Client: This site on VapC, an archaeal ribonuclease, mixes greasy leucines and alanines with charges of both signs and exposed backbone. How does a small protein cover the nonpolar part while satisfying the polar groups around it?

The target is: MRVFLDSNVLLKYLAGMEEARSVVERVERGEWTGYINDVVVSEVVYGYLRLALAAPRHRIRSLVASRREEVGRLLMHDVYPLLSRLQLLPTCVGPEPVIRLAMKYGLLPNDAIIAATCRRHGIGVIATFDDDFRRVPWLKVVP

My starting 64-residue minibinder is: SKEDKKLIKEVKKNGIEKKKDGVDKEELYLMVRANLMYKAREKGGKPSPKVEKEVYSFARKLVS

A model of the two together, with the target as the first chain:
């Protein structure tokens, strides 16, 4: 089954949460083909840095620069193996479809880009813990 | 073990410090859990079930 994986699934997986593990395990077993786009890549990379480093909030931007070797090791060891098992879809959807989906379904910009990516590539199933996607009638939300 | 106790103490300390930033409860919970996974992976493994249970219990209490 072809499933788009939202960032909150991948971030919860990296945090060791069981409900996210069951989703990612289906991809690892080949039961699901897992898809992402560049929005998900960006959100997972940045989100994991914020969560895993536990640094003071105002320090994150400077830490990326000043501790770049540590950041690089953290991302290559913890994040890249997960993302490399997923199929990256082009996020080339344009501004008009994104704005129209955001308006029609009440989606924040990144969610609208994700919905537009799913529509462009014929993906009708999204794995997410975000209830906002339930407003999109042509997307089935799992679990 | 001494290593497990050190891991738990460090993750708890980081969680308490992060709470002072005023982040929302869900983000704080995920931060504590992700920090545990990251620190355990630095040692080449996963946290034991006993360590997970203690840290997850702490995280739930921290955000309540």
């Amino acid at each position: 089954m072809r499933v788009f994986l939202d960032s909150n699934v991948l971030l919860k997986y990296l945090a060791g949460m069981e409900e996210a593990r069951s989703v990612v395990e289906r991809v690892e077993r080949g039961e699901w083909t897992g898809y992402i786009n560049d929005v998900v890549v960006s959100e997972v990379v940045y989100g994991y840095l914020r969560l895993a480093l536990a640094a003071p909030r105002h320090r994150i931007r400077s830490l990326v620069a000043s501790r770049r070797e540590e950041v690089g090791r953290l991302l290559m060891h913890d994040v890249y193996p997960l993302l490399s098992r997923l199929q990256l879809l082009p996020t080339c959807v344009g501004p008009e479809p994104v704005i129209r989906l955001a308006m029609k379904y009440g989606l924040l910009p990144n969610d609208a880009i994700i919905a537009a990516t799913c529509r462009r590539h014929g993906i009708g199933v999204i794995a997410t813990f975000d209830d906002d996607f339930r407003r999109v009638p042509w997307l089935k939300v799992v679990p | 073990s001494k290593e497990d106790k050190k891991l738990i103490k460090e993750v708890k300390k980081n969680g308490i410090e992060k709470k002072k930033d005023g982040v929302d409860k869900e983000e704080l919970y995920l931060m504590v859990r992700a920090n545990l996974m990251y620190k355990a992976r630095e040692k080449g493994g996963k946290p034991s079930p006993k360590v997970e249970k203690e840290v997850y219990s702490f995280a739930r209490k921290l955000v309540s």

Consultant: Every structure and binding outcome here is computed, not measured. The binder's second helix lies across target Ala15, Met17, Leu51, Ala52 and Leu74, with salt bridges to target Lys12, Arg50 and Asp78. Each candidate carries substitutions in the incumbent, the best binder so far.

Client: Compare Leu30 to Met plus Glu52 to Asp with the starting design. Which binds more tightly?

Consultant: Neither; they are predicted to be equivalent, so the incumbent stays. Met30 keeps leucine's contacts with target Met17 and Leu51 and reaches Leu11 and Lys12, while binder Arg33 loses touch with target Met17. Binder position 52 has no lasting contact either way.

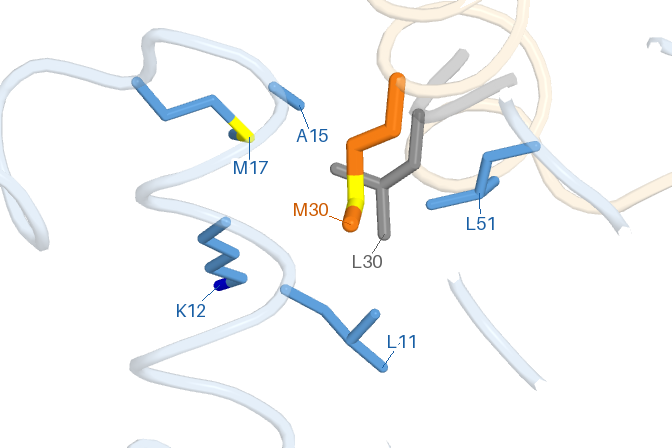
Leu30 to Met by target Leu11, Lys12, Met17 and Leu51, with the old side chain gray, the new orange and the target blue. Each close-up shows one of several predicted models, with close polar atoms joined by dashes; the discussion ignores those that don't recur across predictions.

Client: Characterise the outcome of Tyr38 to Asp with Arg41 to Glu.

Consultant: Impaired binding is predicted, with no reliable placement of the binder. Tyr38 rests on target Ala52 and Leu74 and hydrogen-bonds to Glu70, while Arg41 pairs with target Asp78. Acids facing those acids probably repel.

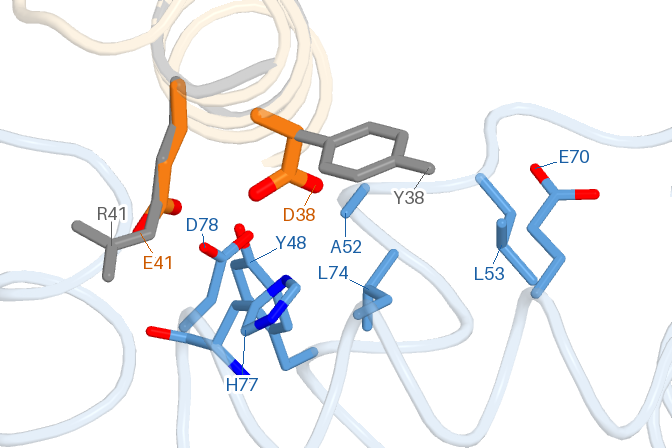
Tyr38 to Asp and Arg41 to Glu, overlaid on the earlier pose, near target Leu74, Glu70 and Asp78.

Client: I need to at least match the incumbent. Does Met37 to Lys with Tyr38 to Arg clear that bar?

Consultant: No, it is predicted to fall short, and its position is uncertain. Met37 only grazes target Leu14, Ala15 and Gly16. Arginine could complement target Glu70, but may replace the ring poorly against Leu74.

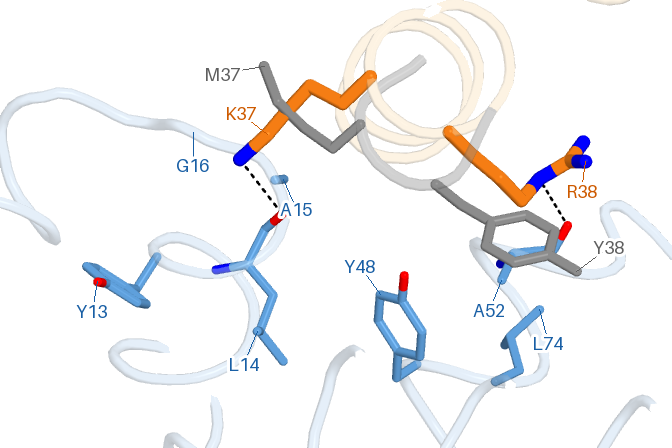
Met37 to Lys and Tyr38 to Arg near target Ala15, Ala52 and Leu74.

Client: Which binds better, the incumbent or Ala34 to Glu with Tyr38 to Lys?

Consultant: The incumbent, in the predictions; the candidate finds no settled arrangement. Ala34 sits against target Ala15 and Leu51, where glutamate would plausibly bury a charge. The ring is also gone, so blame cannot be assigned.

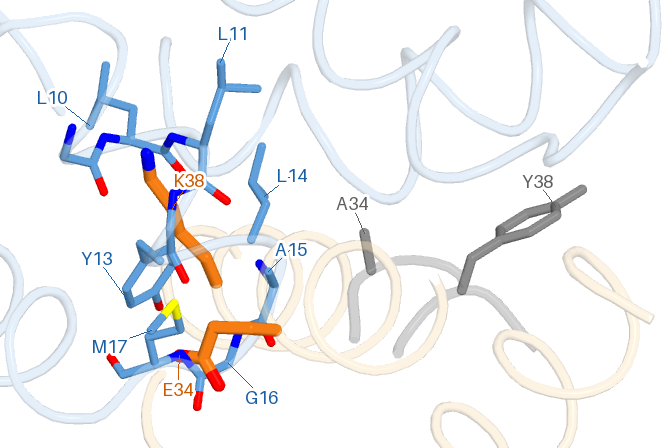
Ala34 to Glu and Tyr38 to Lys, overlaid on the earlier pose, near target Leu14, Ala15 and Met17.

Client: What comes of Arg33 to Phe with Arg41 to Asn?

Consultant: Weaker predicted binding, without a dependable structure. Arg33 lies on target Ala15 and Met17 and hydrogen-bonds to the Gly16 backbone. Phenylalanine's ring cannot make that bond, and neutral Asn41 cannot keep the salt bridge.

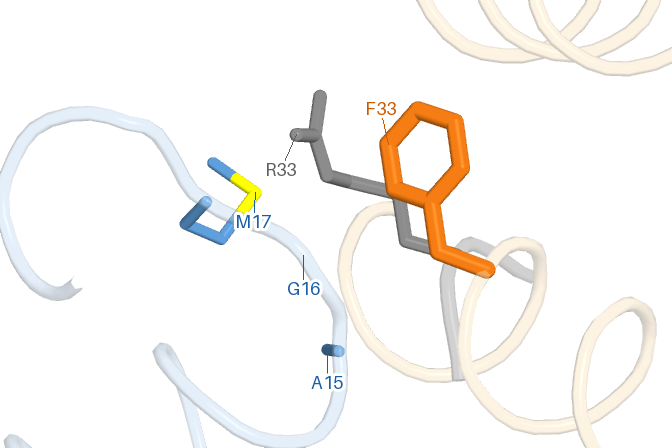
Arg33 to Phe beside target Ala15, Gly16 and Met17.

Client: Does Arg33 to Ala with Tyr38 to Phe hold the incumbent's level?

Consultant: No, it is expected to bind less well, and its docking is unresolved. The ring survives, but the side-chain groups bonding to target Gly16 and Glu70 both go. Either loss could matter.

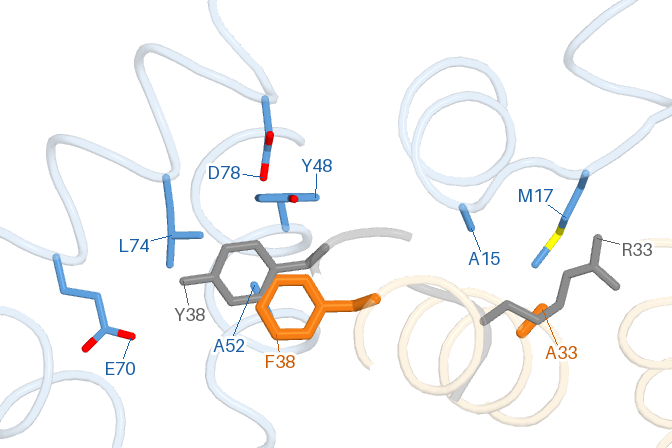
Arg33 to Ala and Tyr38 to Phe near target Met17, Glu70 and Leu74.

Client: Set Met31 to Asp with Arg33 to Gln against the incumbent. Which is tighter?

Consultant: The incumbent is predicted tighter; the candidate cannot be placed reliably. Met31 covers target Leu51 and Ala54, an unlikely home for aspartate, and glutamine may be too short for Arg33's backbone bond.

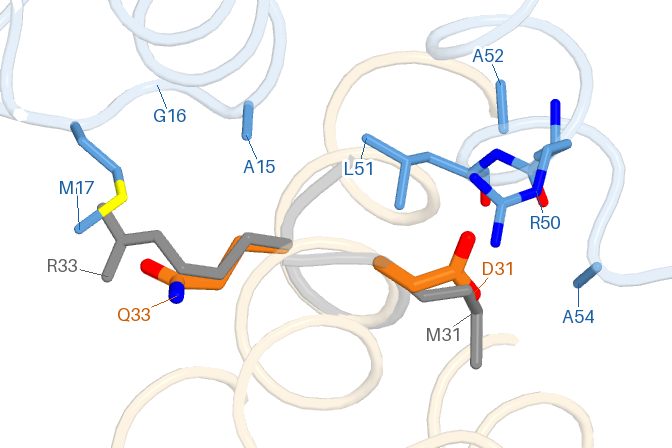
Met31 to Asp and Arg33 to Gln, overlaid on the earlier pose, near target Gly16, Leu51 and Ala54.

Client: How would you describe Asp21 to Gly?

Consultant: As a predicted loss, with no trustworthy geometry. Asp21 merely brushes target Pro56, so contacts explain little. Glycine's flexibility might loosen the binder's first helix.

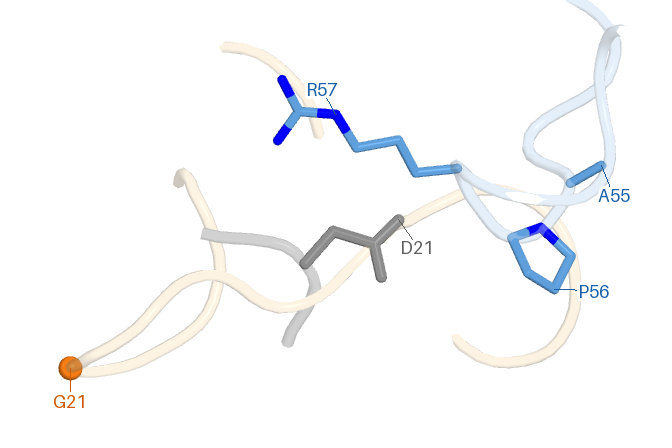
Asp21 to Gly, overlaid on the earlier pose, near target Ala55, Pro56 and Arg57.

Client: Is Asn14 to Ile with Glu26 to Lys at least as good as the incumbent?

Consultant: Yes, it is predicted to surpass it, and becomes the incumbent. Ile14 skims target Ala54 as asparagine did, and Lys26 gives up the salt bridge to target Lys12. Binder Lys18 now lies against target Ala54 and bonds to its backbone. That may explain the gain, but neither substitution can take sole credit.

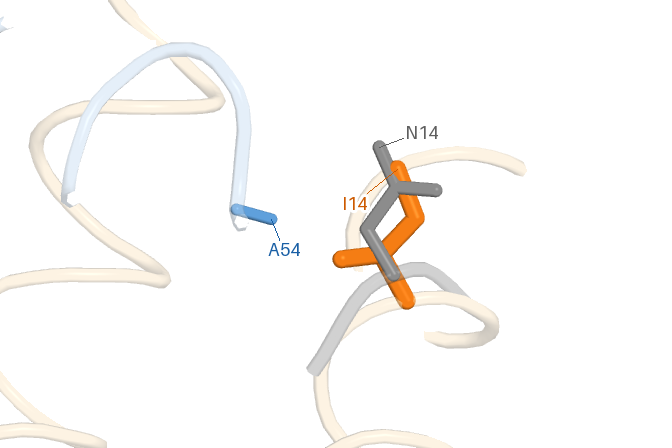
Asn14 to Ile beside target Ala54.

Client: Which wins, Arg60 to Glu or this new incumbent?

Consultant: Neither; predicted binding is alike, and the incumbent stays. Position 60, on the binder's third helix, makes no sustained target contact with either charge.

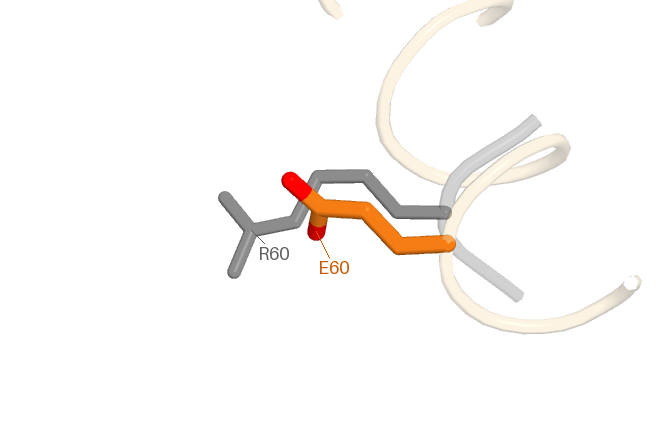
Arg60 to Glu, with no target residue near enough to draw.

Client: Characterise Leu30 to Tyr with Arg33 to Asn.

Consultant: Predicted binding is impaired, and the arrangement is unclear. Tyrosine may crowd the space Leu30 fills against target Met17 and Leu51. Asparagine probably cannot reach the target Ala15 and Gly16 backbone, where Arg33 now bonds.

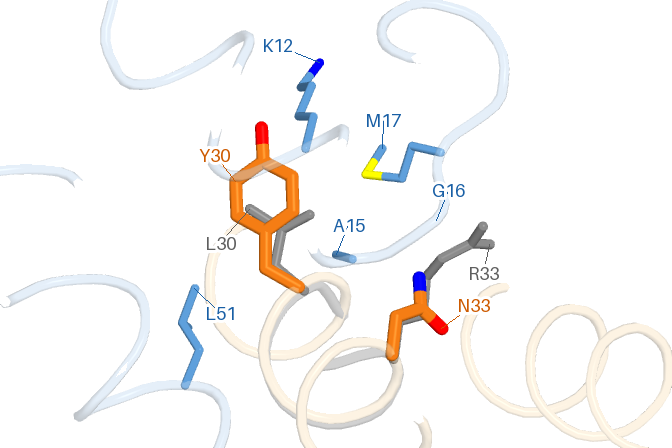
Leu30 to Tyr and Arg33 to Asn near target Ala15, Gly16, Met17 and Leu51.

Client: Does Ile14 to Gln with Arg41 to Lys meet the bar?

Consultant: No, it falls short in the predictions, with no firm placement. Lysine retains the charge facing target Asp78, and Ile14 has only a glancing contact with target Ala54, so the contacts leave this unexplained.

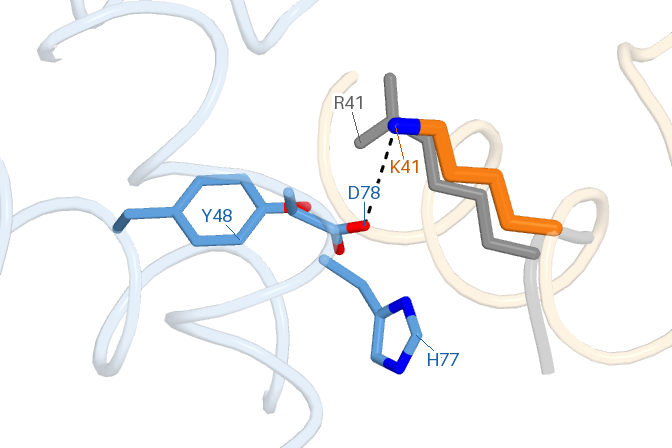
Arg41 to Lys near target Tyr48, His77 and Asp78.

Client: Glu27 to Lys or the incumbent: which holds tighter?

Consultant: The incumbent, by a wide predicted margin. Glu27 forms a salt bridge with target Arg50, and the candidate has no convincing bound structure. This lone substitution likely turns attraction into repulsion.

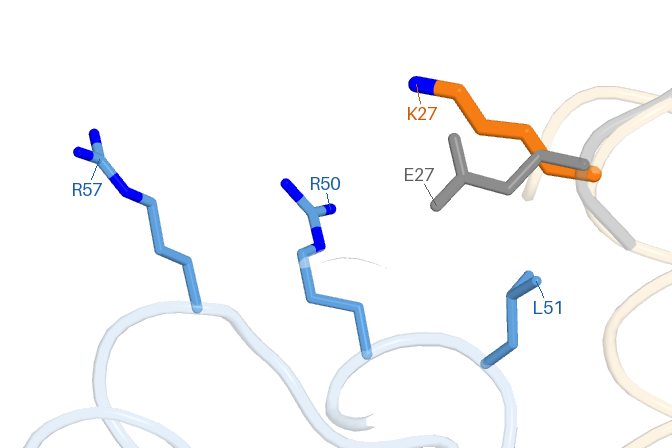
Glu27 to Lys near target Arg50, Leu51 and Arg57.

Client: What is the effect of Arg41 to Ile?

Consultant: Predicted binding is about unchanged, so the incumbent remains. The binder shifts, trading the bridge to target Asp78 for isoleucine contacts with Glu70, Arg73 and Leu74. Binder Tyr29 leaves target Met17, Arg33 loses its bond to target Gly16, and Leu30 gains target Ala15. The bridge appears replaceable.

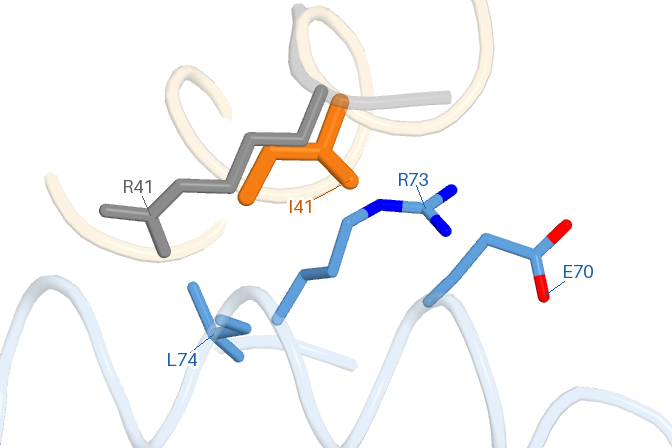
Arg41 to Ile, with the old binder overlaid on the new pose, near target Glu70, Arg73 and Leu74.

Client: Can Arg33 to Leu with Tyr38 to Lys match the incumbent?

Consultant: No, it is modelled as weaker, with its location in doubt. Leucine cannot supply Arg33's backbone bonds, and lysine probably covers target Ala52, Leu53 and Leu74 less well than tyrosine.

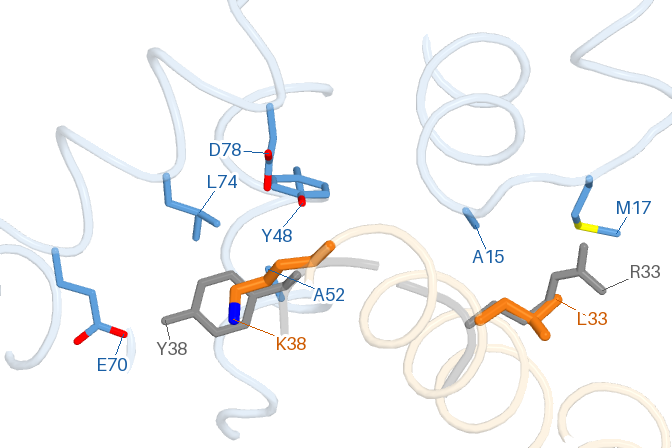
Arg33 to Leu and Tyr38 to Lys near target Met17, Ala52 and Leu74.

Client: Compare Ala34 to Lys plus Tyr38 to Glu with the incumbent.

Consultant: The incumbent is predicted to bind far better; the candidate lacks a credible fit. A long, charged side chain replaces alanine against target Leu51, and an acid replaces the ring beside target Glu70. Both plausibly hurt.

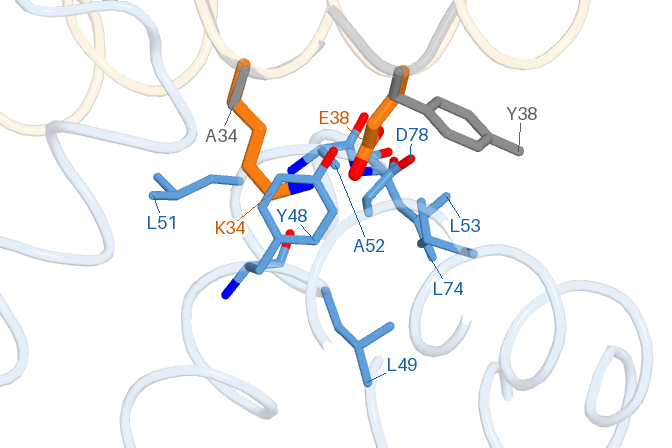
Ala34 to Lys and Tyr38 to Glu, overlaid on the earlier pose, near target Leu51, Ala52 and Leu74.

Client: How does Lys18 to Arg affect binding?

Consultant: It brings a large predicted improvement and is carried forward. Arginine keeps the bond to the target Ala54 backbone but rests on Pro56 instead of Ala54. Binder Leu30 gains target Ala15, and Asn35 gains target Ala54. The flat guanidinium group may suit proline's ring better than lysine's tip does.

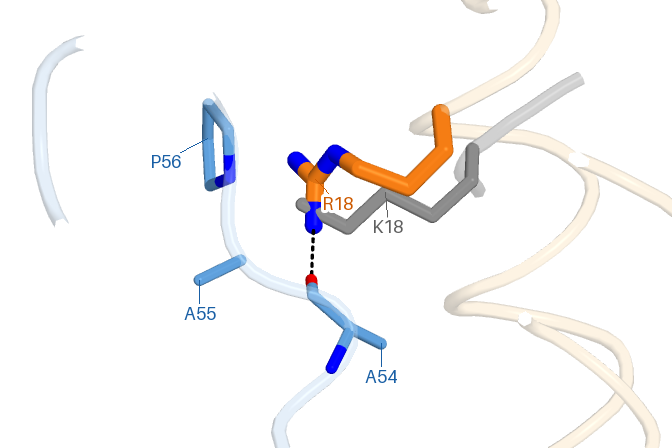
Lys18 to Arg beside target Ala54, Ala55 and Pro56.

Client: Does Asn35 to Lys keep up with that incumbent?

Consultant: No, it is predicted to fall far short. Lysine keeps the bond to the target Ala52 backbone but loses Ala54. Binder Leu30 slips off target Ala15, and Tyr38 loses packing against target Leu53 and Glu70, though Met37 and Arg41 gain contacts. A charge here may disturb how the helix sits.

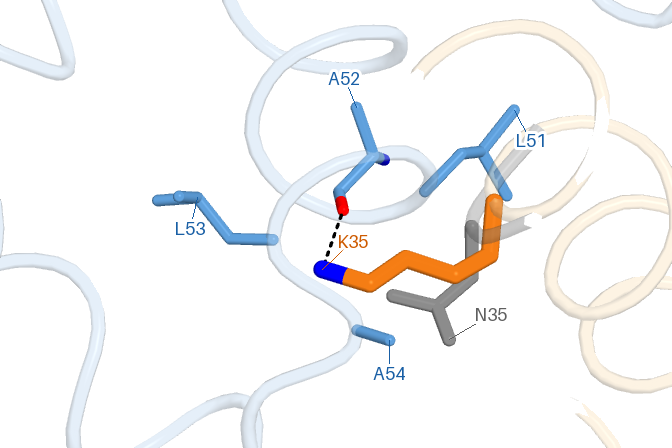
Asn35 to Lys beside target Leu51, Ala52, Leu53 and Ala54.

Client: Which is tighter, the incumbent or Asn35 to Met with Pro47 to Ala?

Consultant: The candidate is predicted tighter and takes over. Met35 gives up the bond to target Ala52 but stays against Ala54, and binder Met37 settles onto target Ala15. Binder position 47, in a loop, has no persistent target contact either way. Nonpolar cover may matter more than that bond, although the substitutions are not separated.

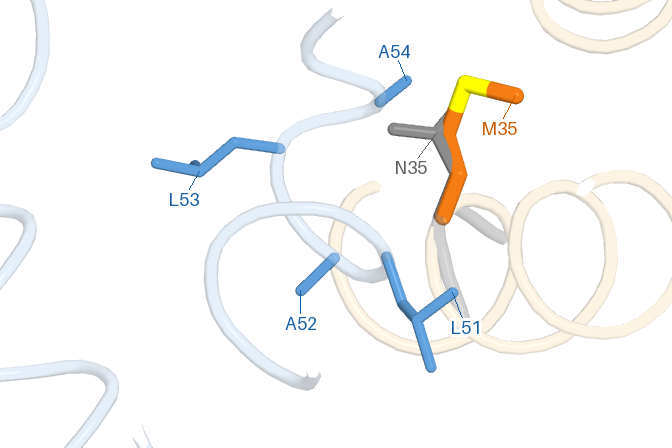
Asn35 to Met beside target Leu51, Ala52, Leu53 and Ala54.

Client: Which design is best overall?

Consultant: That one, combining Asn14 to Ile, Lys18 to Arg, Glu26 to Lys, Asn35 to Met and Pro47 to Ala. It is predicted to bind far better than the start, with a confidently modelled interface.

Its sequence is: SKEDKKLIKEVKKIGIERKKDGVDKKELYLMVRAMLMYKAREKGGKASPKVEKEVYSFARKLVS

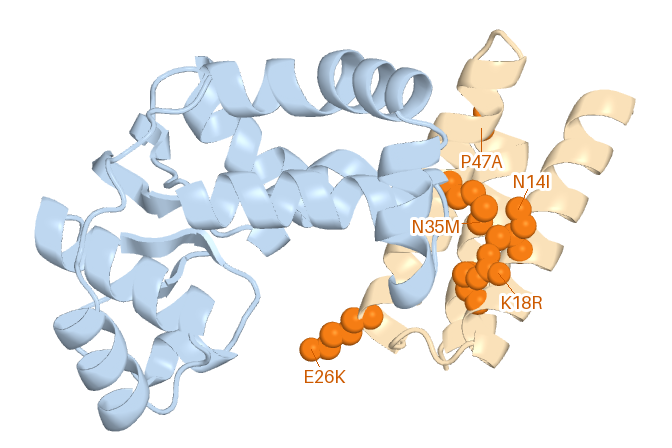
The whole final complex, with the target pale blue, the binder pale orange and side chains differing from the start as orange spheres.

Client: So what does this target want from a binder?

Consultant: The predictions favor a nonpolar helix face: binder Leu30, Met31, small Ala34 and Met35 over target Met17, Leu51 and Ala54. The clearest polar preferences are arginine at binder 18, against the target Ala54 backbone and Pro56, and Glu27 opposite target Arg50.

They also favor keeping binder Arg33 for its backbone bonds and Tyr38 for its ring and hydroxyl, though neither is ever changed alone. Binder 41 accepts arginine or isoleucine, and the bridge to target Lys12 appears dispensable. They disfavor lysine at binder 27 or 35, glycine at 21 and, less certainly, charges at 31, 34 or 38.